The binder covered a mixed surface on a putative divalent-cation tolerance protein from Dinoroseobacter, made of parts of two helices, nearby strands and the loops around them. Acidic side chains lay there among prolines, leucines and aromatic rings.

The target sequence: MTEALAPETPLHLSVTCPDVETAKLLGRRALSARLVACANVLPGVSSLYWWQGTLCEDAEVLLSFKTLERHRTALAALIAQGHPYELPAITWIPVAMSDDLVAWITAETEG

The starting binder, a nanobody of 113 residues: DVQLQASGGGSVQAGGSLRLSCVASQNISIIKSLGWYRQVPGSQRERVALILLDETFYAGSVEGRFTISRDNAKNSIYLQMNNLKPEDSAVYYCRAAKRKNYWGQGTQVTVSS

Predicted complex (target, then binder):
């Protein structure tokens, strides 16, 4: 079990999407809700996985956000609600950031 | 699992129309993302049209000519293709995103000049 993160802890929160349109839609929703400071959309992801005993490969798009721990639950819920997958692979990690970058993220997510 | 059966392809002269159909094995009313993709040999599969939640999206090359629609009662997705051009020739695949991407087997569209 990890310890609870402080609310101001900077996070990268990421999810894979089936296409660029999904990633941009979810990115715009998260920005409009003021839950993230930016959204990065990276196409060209090859996702390899097992499905019912078969090794599958899909082209996917990585959507990544810069946010704070206090927004994590609301952000994850917003992403899951709009995501086409029943179990989207939403993950997050704490990250070190400069004080100026944290201040920017904080200011953009105050609204 | 979602099984998809695509049909309606064929040969047509430039300027003509075709309507593709895709029948799903599951209730599509609960599926948030449904689309049509196409692929020519040697190229990557490209998105042609997409229903994502309540919005539709089209490739720039087909906008104004193609229309995606769904009929939940028939568990079917359609692609109406008007004013077809030779560059629209491809194998067309329907897709549903649910637990993963599920693909139909494809239907060939050939447009002659």
């Amino acid at each position: 079990m990890t310890e609870a993160l402080a609310p101001e802890t900077p996070l990268h929160l990421s999810v894979t999407c089936p296409d660029v349109e999904t990633a941009k839609l979810l990115g715009r929703r998260a920005l409009s809700a003021r839950l993230v400071a930016c959204a990065n959309v990276l196409p060209g992801v090859s996702s390899l996985y097992w499905w019912q005993g078969t090794l599958c490969e899909d082209a996917e798009v990585l959507l990544s956000f810069k946010t704070l721990e206090r927004h994590r639950t609301a952000l994850a819920a917003l992403i899951a609600q709009g995501h086409p997958y029943e179990l989207p692979a939403i993950t997050w990690i704490p990250v070190a950031m400069s004080d100026d970058l944290v201040a920017w993220i904080t200011a953009e997510t105050e609204g | 699992d979602v099984q998809l059966q695509a049909s309606g392809g064929g040969s047509v002269q430039a300027g003509g129309s075709l309507r593709l159909s895709c029948v799903a094995s599951q209730n599509i009313s609960i599926i948030k993302s449904l689309g049509w993709y196409r692929q020519v040999p040697g190229s990557q599969r490209e998105r042609v049209a997409l229903i994502l939640l309540d919005e539709t999206f089209y490739a720039g090359s087909v906008e104004g000519r193609f229309t995606i629609s769904r009929d939940n009662a028939k568990n079917s997705i359609y692609l109406q293709m008007n004013n077809l051009k030779p560059e629209d020739s491809a194998v067309y695949y329907c897709r549903a995103a649910k637990r993963k991407n599920y693909w139909g087997q494809g239907t060939q569209v050939t447009v002659s000049s």

Numbering runs sequentially along each chain rather than by an antibody scheme. All structures and binding effects were computed, not measured, and may be mistaken.

At the start, the binder's CDR1 rested on target P84, while CDR2 and framework R47 met the helix bearing target E21, T22 and L25. CDR3 stretched across target P18, D19, Y49, W51, D58, Y85 and E86. Each design was made from the current lead, initially this nanobody, and compared with it. Below, replaced residues belong to the binder, and the residues they touched belong to the target.

The first design combined L52->D and F57->L in CDR2. L52 had lain against E21, T22 and L25, and F57 against E21. Predicted affinity fell far below the current lead's. No reliable pose emerged. An aspartate beside E21 may have been repelled, but the lost ring could also have mattered.

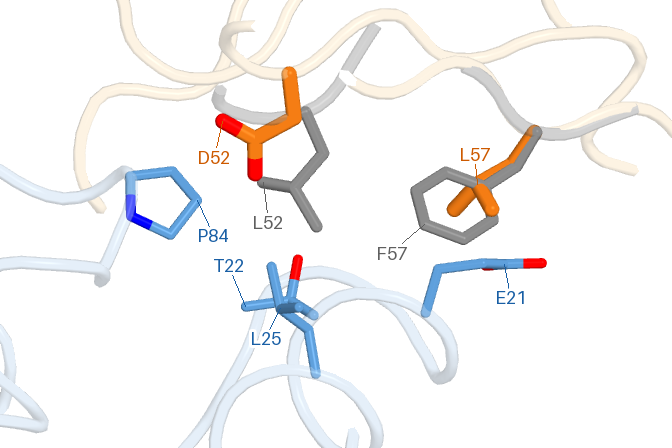
L52->D and F57->L overlaid on the earlier pose near E21, T22 and L25, with old side chains gray, new ones orange and target residues blue. Only one of the repeated predictions is pictured each time, with dashes for its possible hydrogen bonds; the text follows the consensus of the predictions, so the two can differ.

Next came L53->F in CDR2 and R99->W in CDR3. L53 had grazed L25, R29 and G82; R99 had touched W51 and formed a salt bridge with E86. Modelling placed the pair above the current lead, and both were carried forward. F53 settled on G82 and H83, while W99 covered W51, E86 and L87. Broader packing apparently outweighed the loss of the salt bridge and of hydrogen bonds from binder D1 and K32.

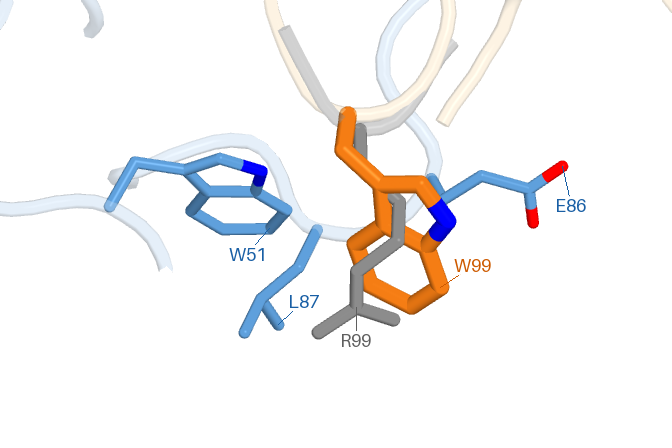
R99->W beside target W51, E86 and L87.

L52->I was paired with K98->R. L52 now touched T22, L25 and P84, while K98 lay against E86, their backbones hydrogen-bonded. This variant was predicted to bind better and became the current lead. I52 spanned E21, T22 and L25, and R98 added a salt bridge to E86. Binder L50 also gained D19, and F57 gained L25. Either the helix packing or the charge pairing could have helped.

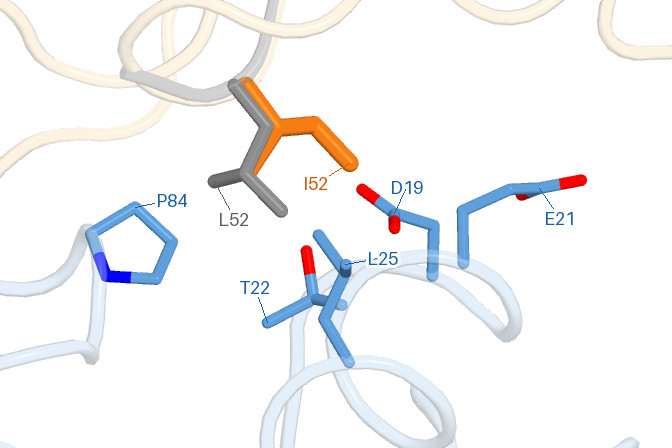
L52->I beside target E21, T22, L25 and P84.

W99->R alone reversed an earlier replacement, removing the indole from W51, E86 and L87. Computed affinity diminished. Arginine recovered its salt bridge with E86 but missed L87, suggesting that a broad ring was worth more here than another charge pair.

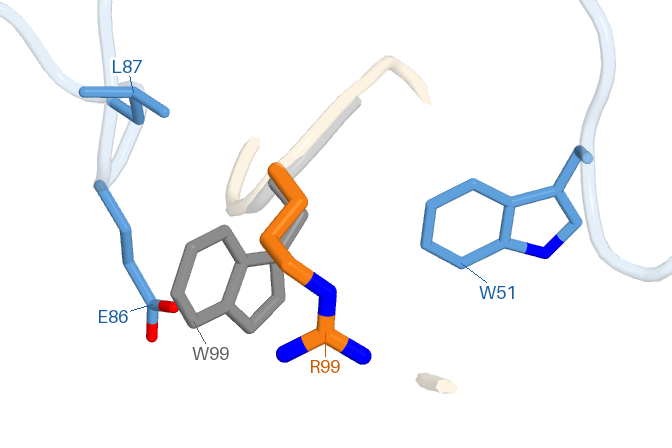
W99->R beside target W51, E86 and L87.

K32->L in CDR1 came with F57->L. The lysine had rested on P84, and the phenylalanine on E21 and L25. The prediction put this design far below the current lead. It had no dependable pose. Both designs containing L57 had now behaved this way, casting suspicion on that replacement without isolating it.

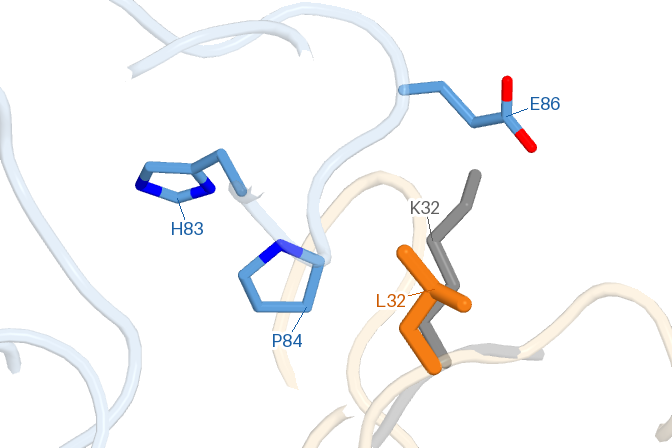
K32->L near target H83, P84 and E86.

R98->H and K100->F altered the arginine paired with E86 and a lysine lying on Y49 and W51. The variant was expected to bind worse. H98 kept the backbone hydrogen bond but lost the salt bridge, although binder K32 formed one with E86. F100 found no new partners, and binder I52 and F57 left L25. Removing two positive charges may have been costly on this acidic surface.

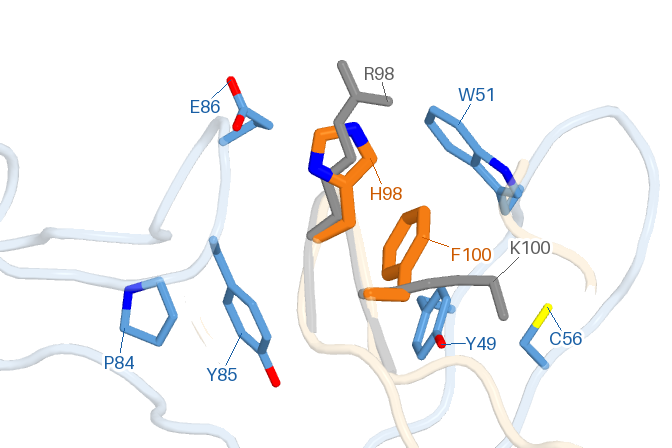
R98->H and K100->F near target Y49, W51 and E86.

N101->Q lengthened a CDR3 side chain that had touched and hydrogen-bonded to D58. Predicted affinity improved, and glutamine joined the current lead. Q101 packed against both P18 and D58 and hydrogen-bonded to the backbone of A59. The extra methylene probably supplied the reach.

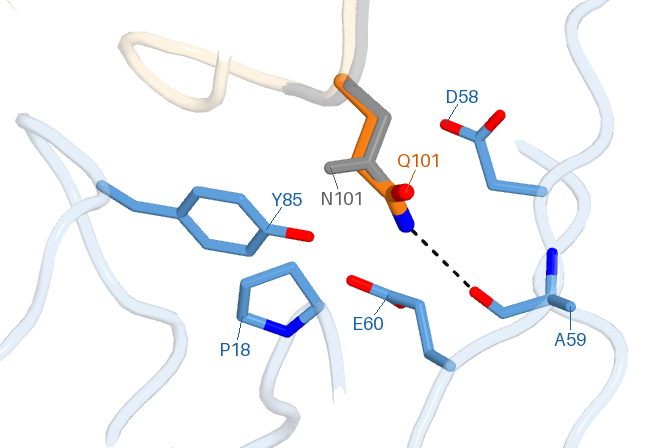
N101->Q beside target P18, D58 and A59.

K32->H changed the side chain resting on P84. Modelling placed it about level with the current lead, which kept lysine. Histidine made the same contact, so a full positive charge seemed unnecessary there.

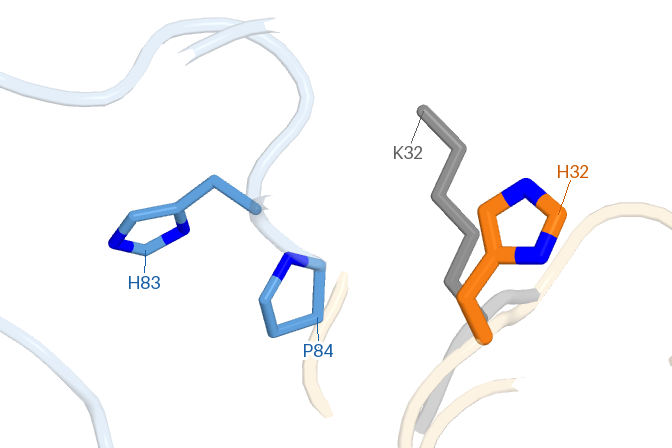
K32->H beside target H83 and P84.

I52->H and Q101->V replaced one residue spanning E21, T22 and L25 and another reaching P18, D58 and A59. This variant was predicted to bind worse. H52 hydrogen-bonded to T22 and touched L25 and P84 but left E21, while binder L50 lost D19. V101 retained only P18. The new hydrogen bond apparently could not offset the reduced coverage.

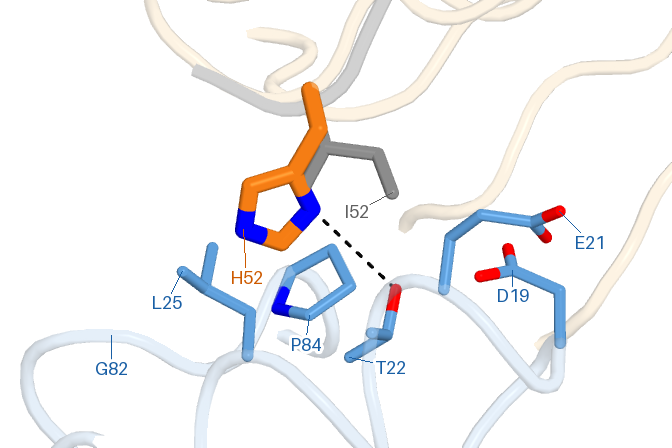
I52->H beside target E21, T22, L25 and P84.

K100->L accompanied Y102->F. K100 had lain on Y49 and W51, whereas Y102 only brushed W51. Computed affinity dropped sharply. Both new residues kept the same partners, so the contacts did not explain the drop. The lost charge or hydroxyl might have mattered.

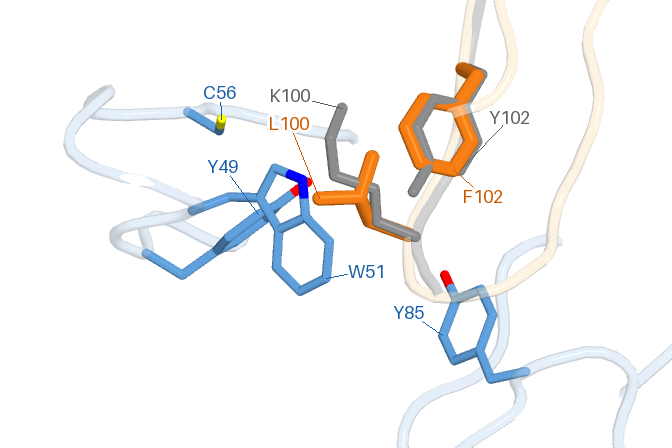
K100->L and Y102->F near target Y49 and W51.

F53->Y and F57->V changed two CDR2 rings, one on G82 and H83, the other on E21 and L25. The prediction ranked the pair below the current lead. Y53 touched L25 and hydrogen-bonded to the backbones of G82 and H83, and binder K32 regained a hydrogen bond to Q81. However, V57 lost L25 and binder I52 lost T22, so poorer helix packing may have outweighed the polar gains.

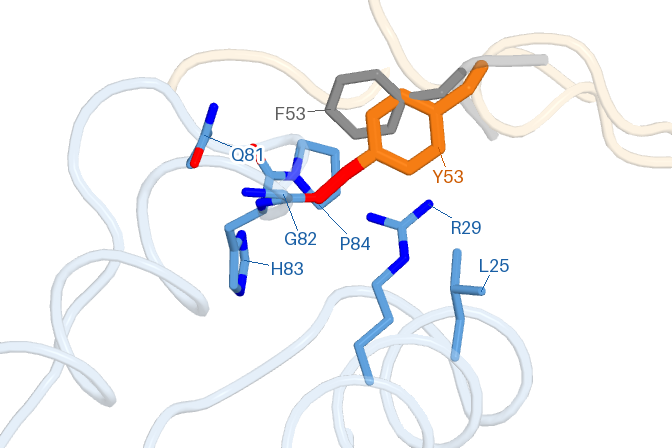
F53->Y beside target L25, G82 and H83.

W99->F and Q101->N shrank the residue covering W51, E86 and L87 and the one reaching P18, D58 and A59. The variant was expected to bind far worse. F99 missed L87, N101 retreated to D58 alone, and binder I52 lost T22. Asparagine had already been the weaker choice, and the smaller ring probably added to the cost.

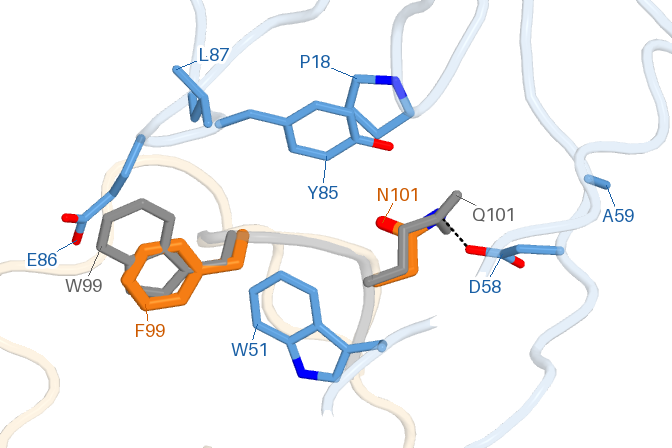
W99->F and Q101->N near target P18, W51, D58 and L87.

W99->G removed the side chain on W51, E86 and L87 entirely. Predicted affinity diminished. Glycine only skimmed the surface, binder A97 left Y85, and binder R98 lost its backbone hydrogen bond to E86. Tryptophan therefore seemed to steady its neighbours as well as make contacts of its own.

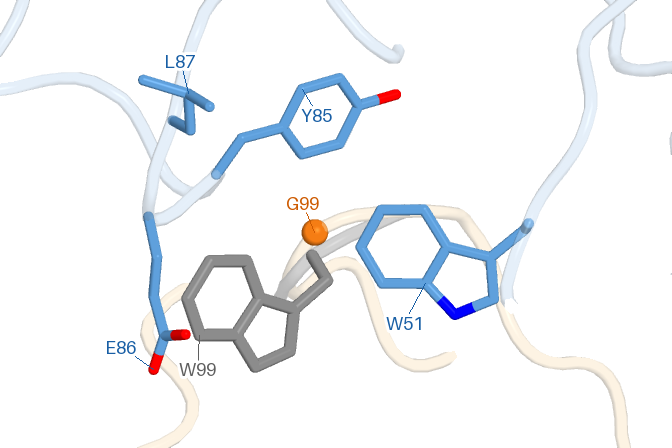
W99->G near target W51, Y85, E86 and L87.

S33->R and W99->Y replaced a small CDR1 residue on P84 and the indole on W51, E86 and L87. Modelling put this design far below the current lead. Its pose was too uncertain to read contacts from. Arginine may have crowded P84, or tyrosine may have covered too little.

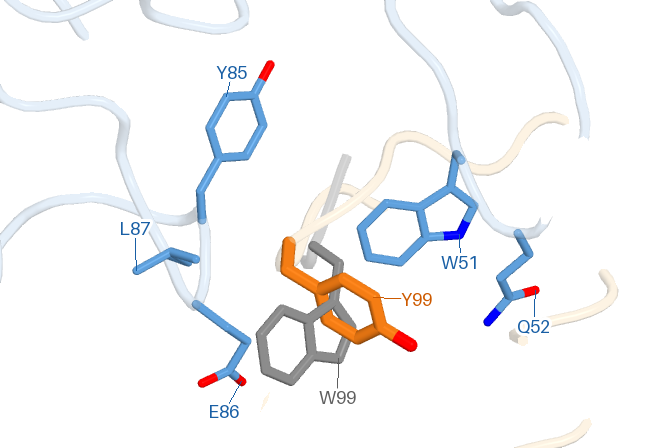
W99->Y overlaid on the earlier pose near target W51, E86 and L87.

Q101->I exchanged the amide that touched P18 and D58 and hydrogen-bonded to A59 for a hydrocarbon. The variant was predicted to bind about as well, and glutamine stayed. Isoleucine lost the hydrogen bond but still touched P18 and D58. Spanning both, which neither asparagine nor valine had managed, seemed to matter more than polarity.

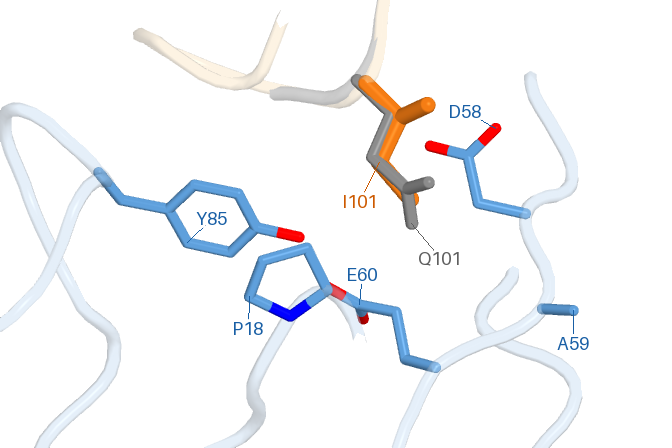
Q101->I beside target P18, D58 and A59.

F53->L and Y102->A removed one ring from G82 and H83 and another that lightly touched W51. Computed affinity fell steeply. L53 made only glancing contacts and A102 no lasting ones. Binder K32 regained its hydrogen bonds, but F57 lost L25, W99 lost L87 and Q101 lost D58. Either ring might have helped seat the wider interface.

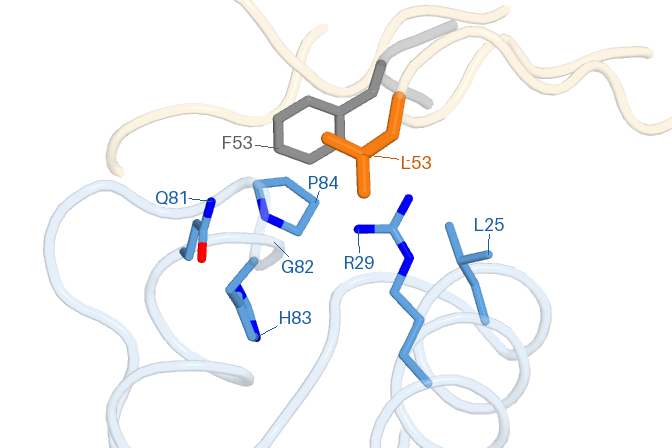
F53->L near target L25, G82 and H83.

I52->V and Y102->L trimmed the residue on E21, T22 and L25 and again altered the tyrosine near W51. The prediction placed this pair below the current lead. V52 scarcely reached T22 and L25, and L102 had no stable contact, although binder E55 picked up L25. Valine was plausibly too short, but the tyrosine's loss could also have contributed.

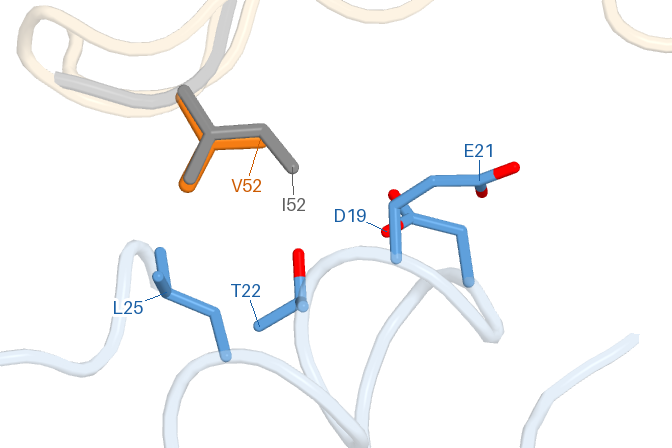
I52->V beside target E21, T22 and L25.

L50->K and F57->Y changed CDR2 residues lying on D19 and E21, and on E21 and L25, respectively. This variant was expected to bind far worse. K50 formed salt bridges with both acids, yet Y57 lost L25, binder I52 lost T22, and binder R47 no longer packed against E21. The new charge pairs may not have repaid the cost of desolvating lysine and disturbing the packing.

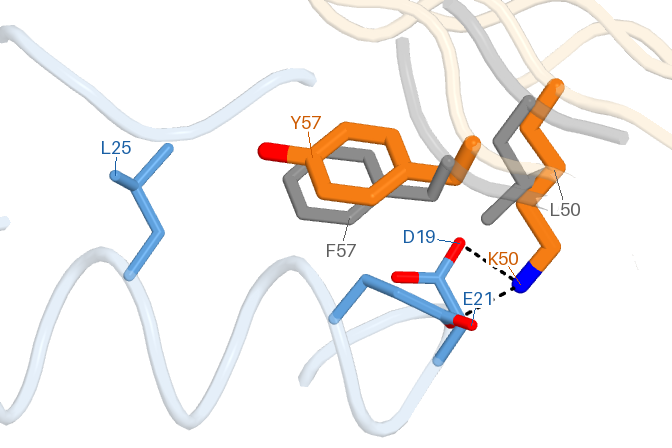
L50->K and F57->Y beside target D19, E21 and L25.

The best design overall carried L52->I, L53->F, K98->R, R99->W and N101->Q. It was predicted to bind far better than the starting nanobody, with a confidently modelled interface.

Its sequence: DVQLQASGGGSVQAGGSLRLSCVASQNISIIKSLGWYRQVPGSQRERVALIIFDETFYAGSVEGRFTISRDNAKNSIYLQMNNLKPEDSAVYYCRAARWKQYWGQGTQVTVSS

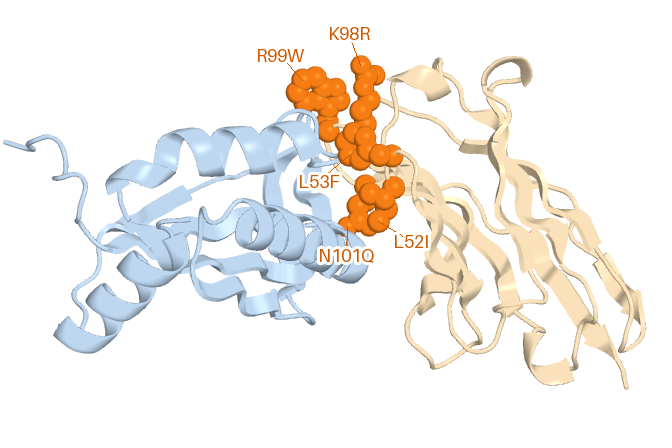
The final complex, with the target pale blue, the binder pale orange and side chains differing from the start as orange spheres.

Taken together, the predictions favored broad packing supported by well-placed positive charges. The firmest evidence, from single replacements, was for tryptophan at binder position 99, covering target W51, E86 and L87, and for glutamine or isoleucine at 101, spanning target P18 and D58. Position 32 accepted lysine or histidine.

Paired replacements suggested, less certainly, isoleucine at 52 and phenylalanine at 57 against the target helix, phenylalanine at 53 on target G82 and H83, and arginine at 98 beside target E86. Binder R47 and R95, never varied, paired with target E21 and D19.

The predictions argued against shrinking the side chains at 52, 53, 57, 99 or 101, or placing an acid near target E21. Every design that altered binder S33, L50, F57, K100 or Y102 also fared worse, though always with a second replacement. Added salt bridges and hydrogen bonds were not favored where they came at the expense of packing.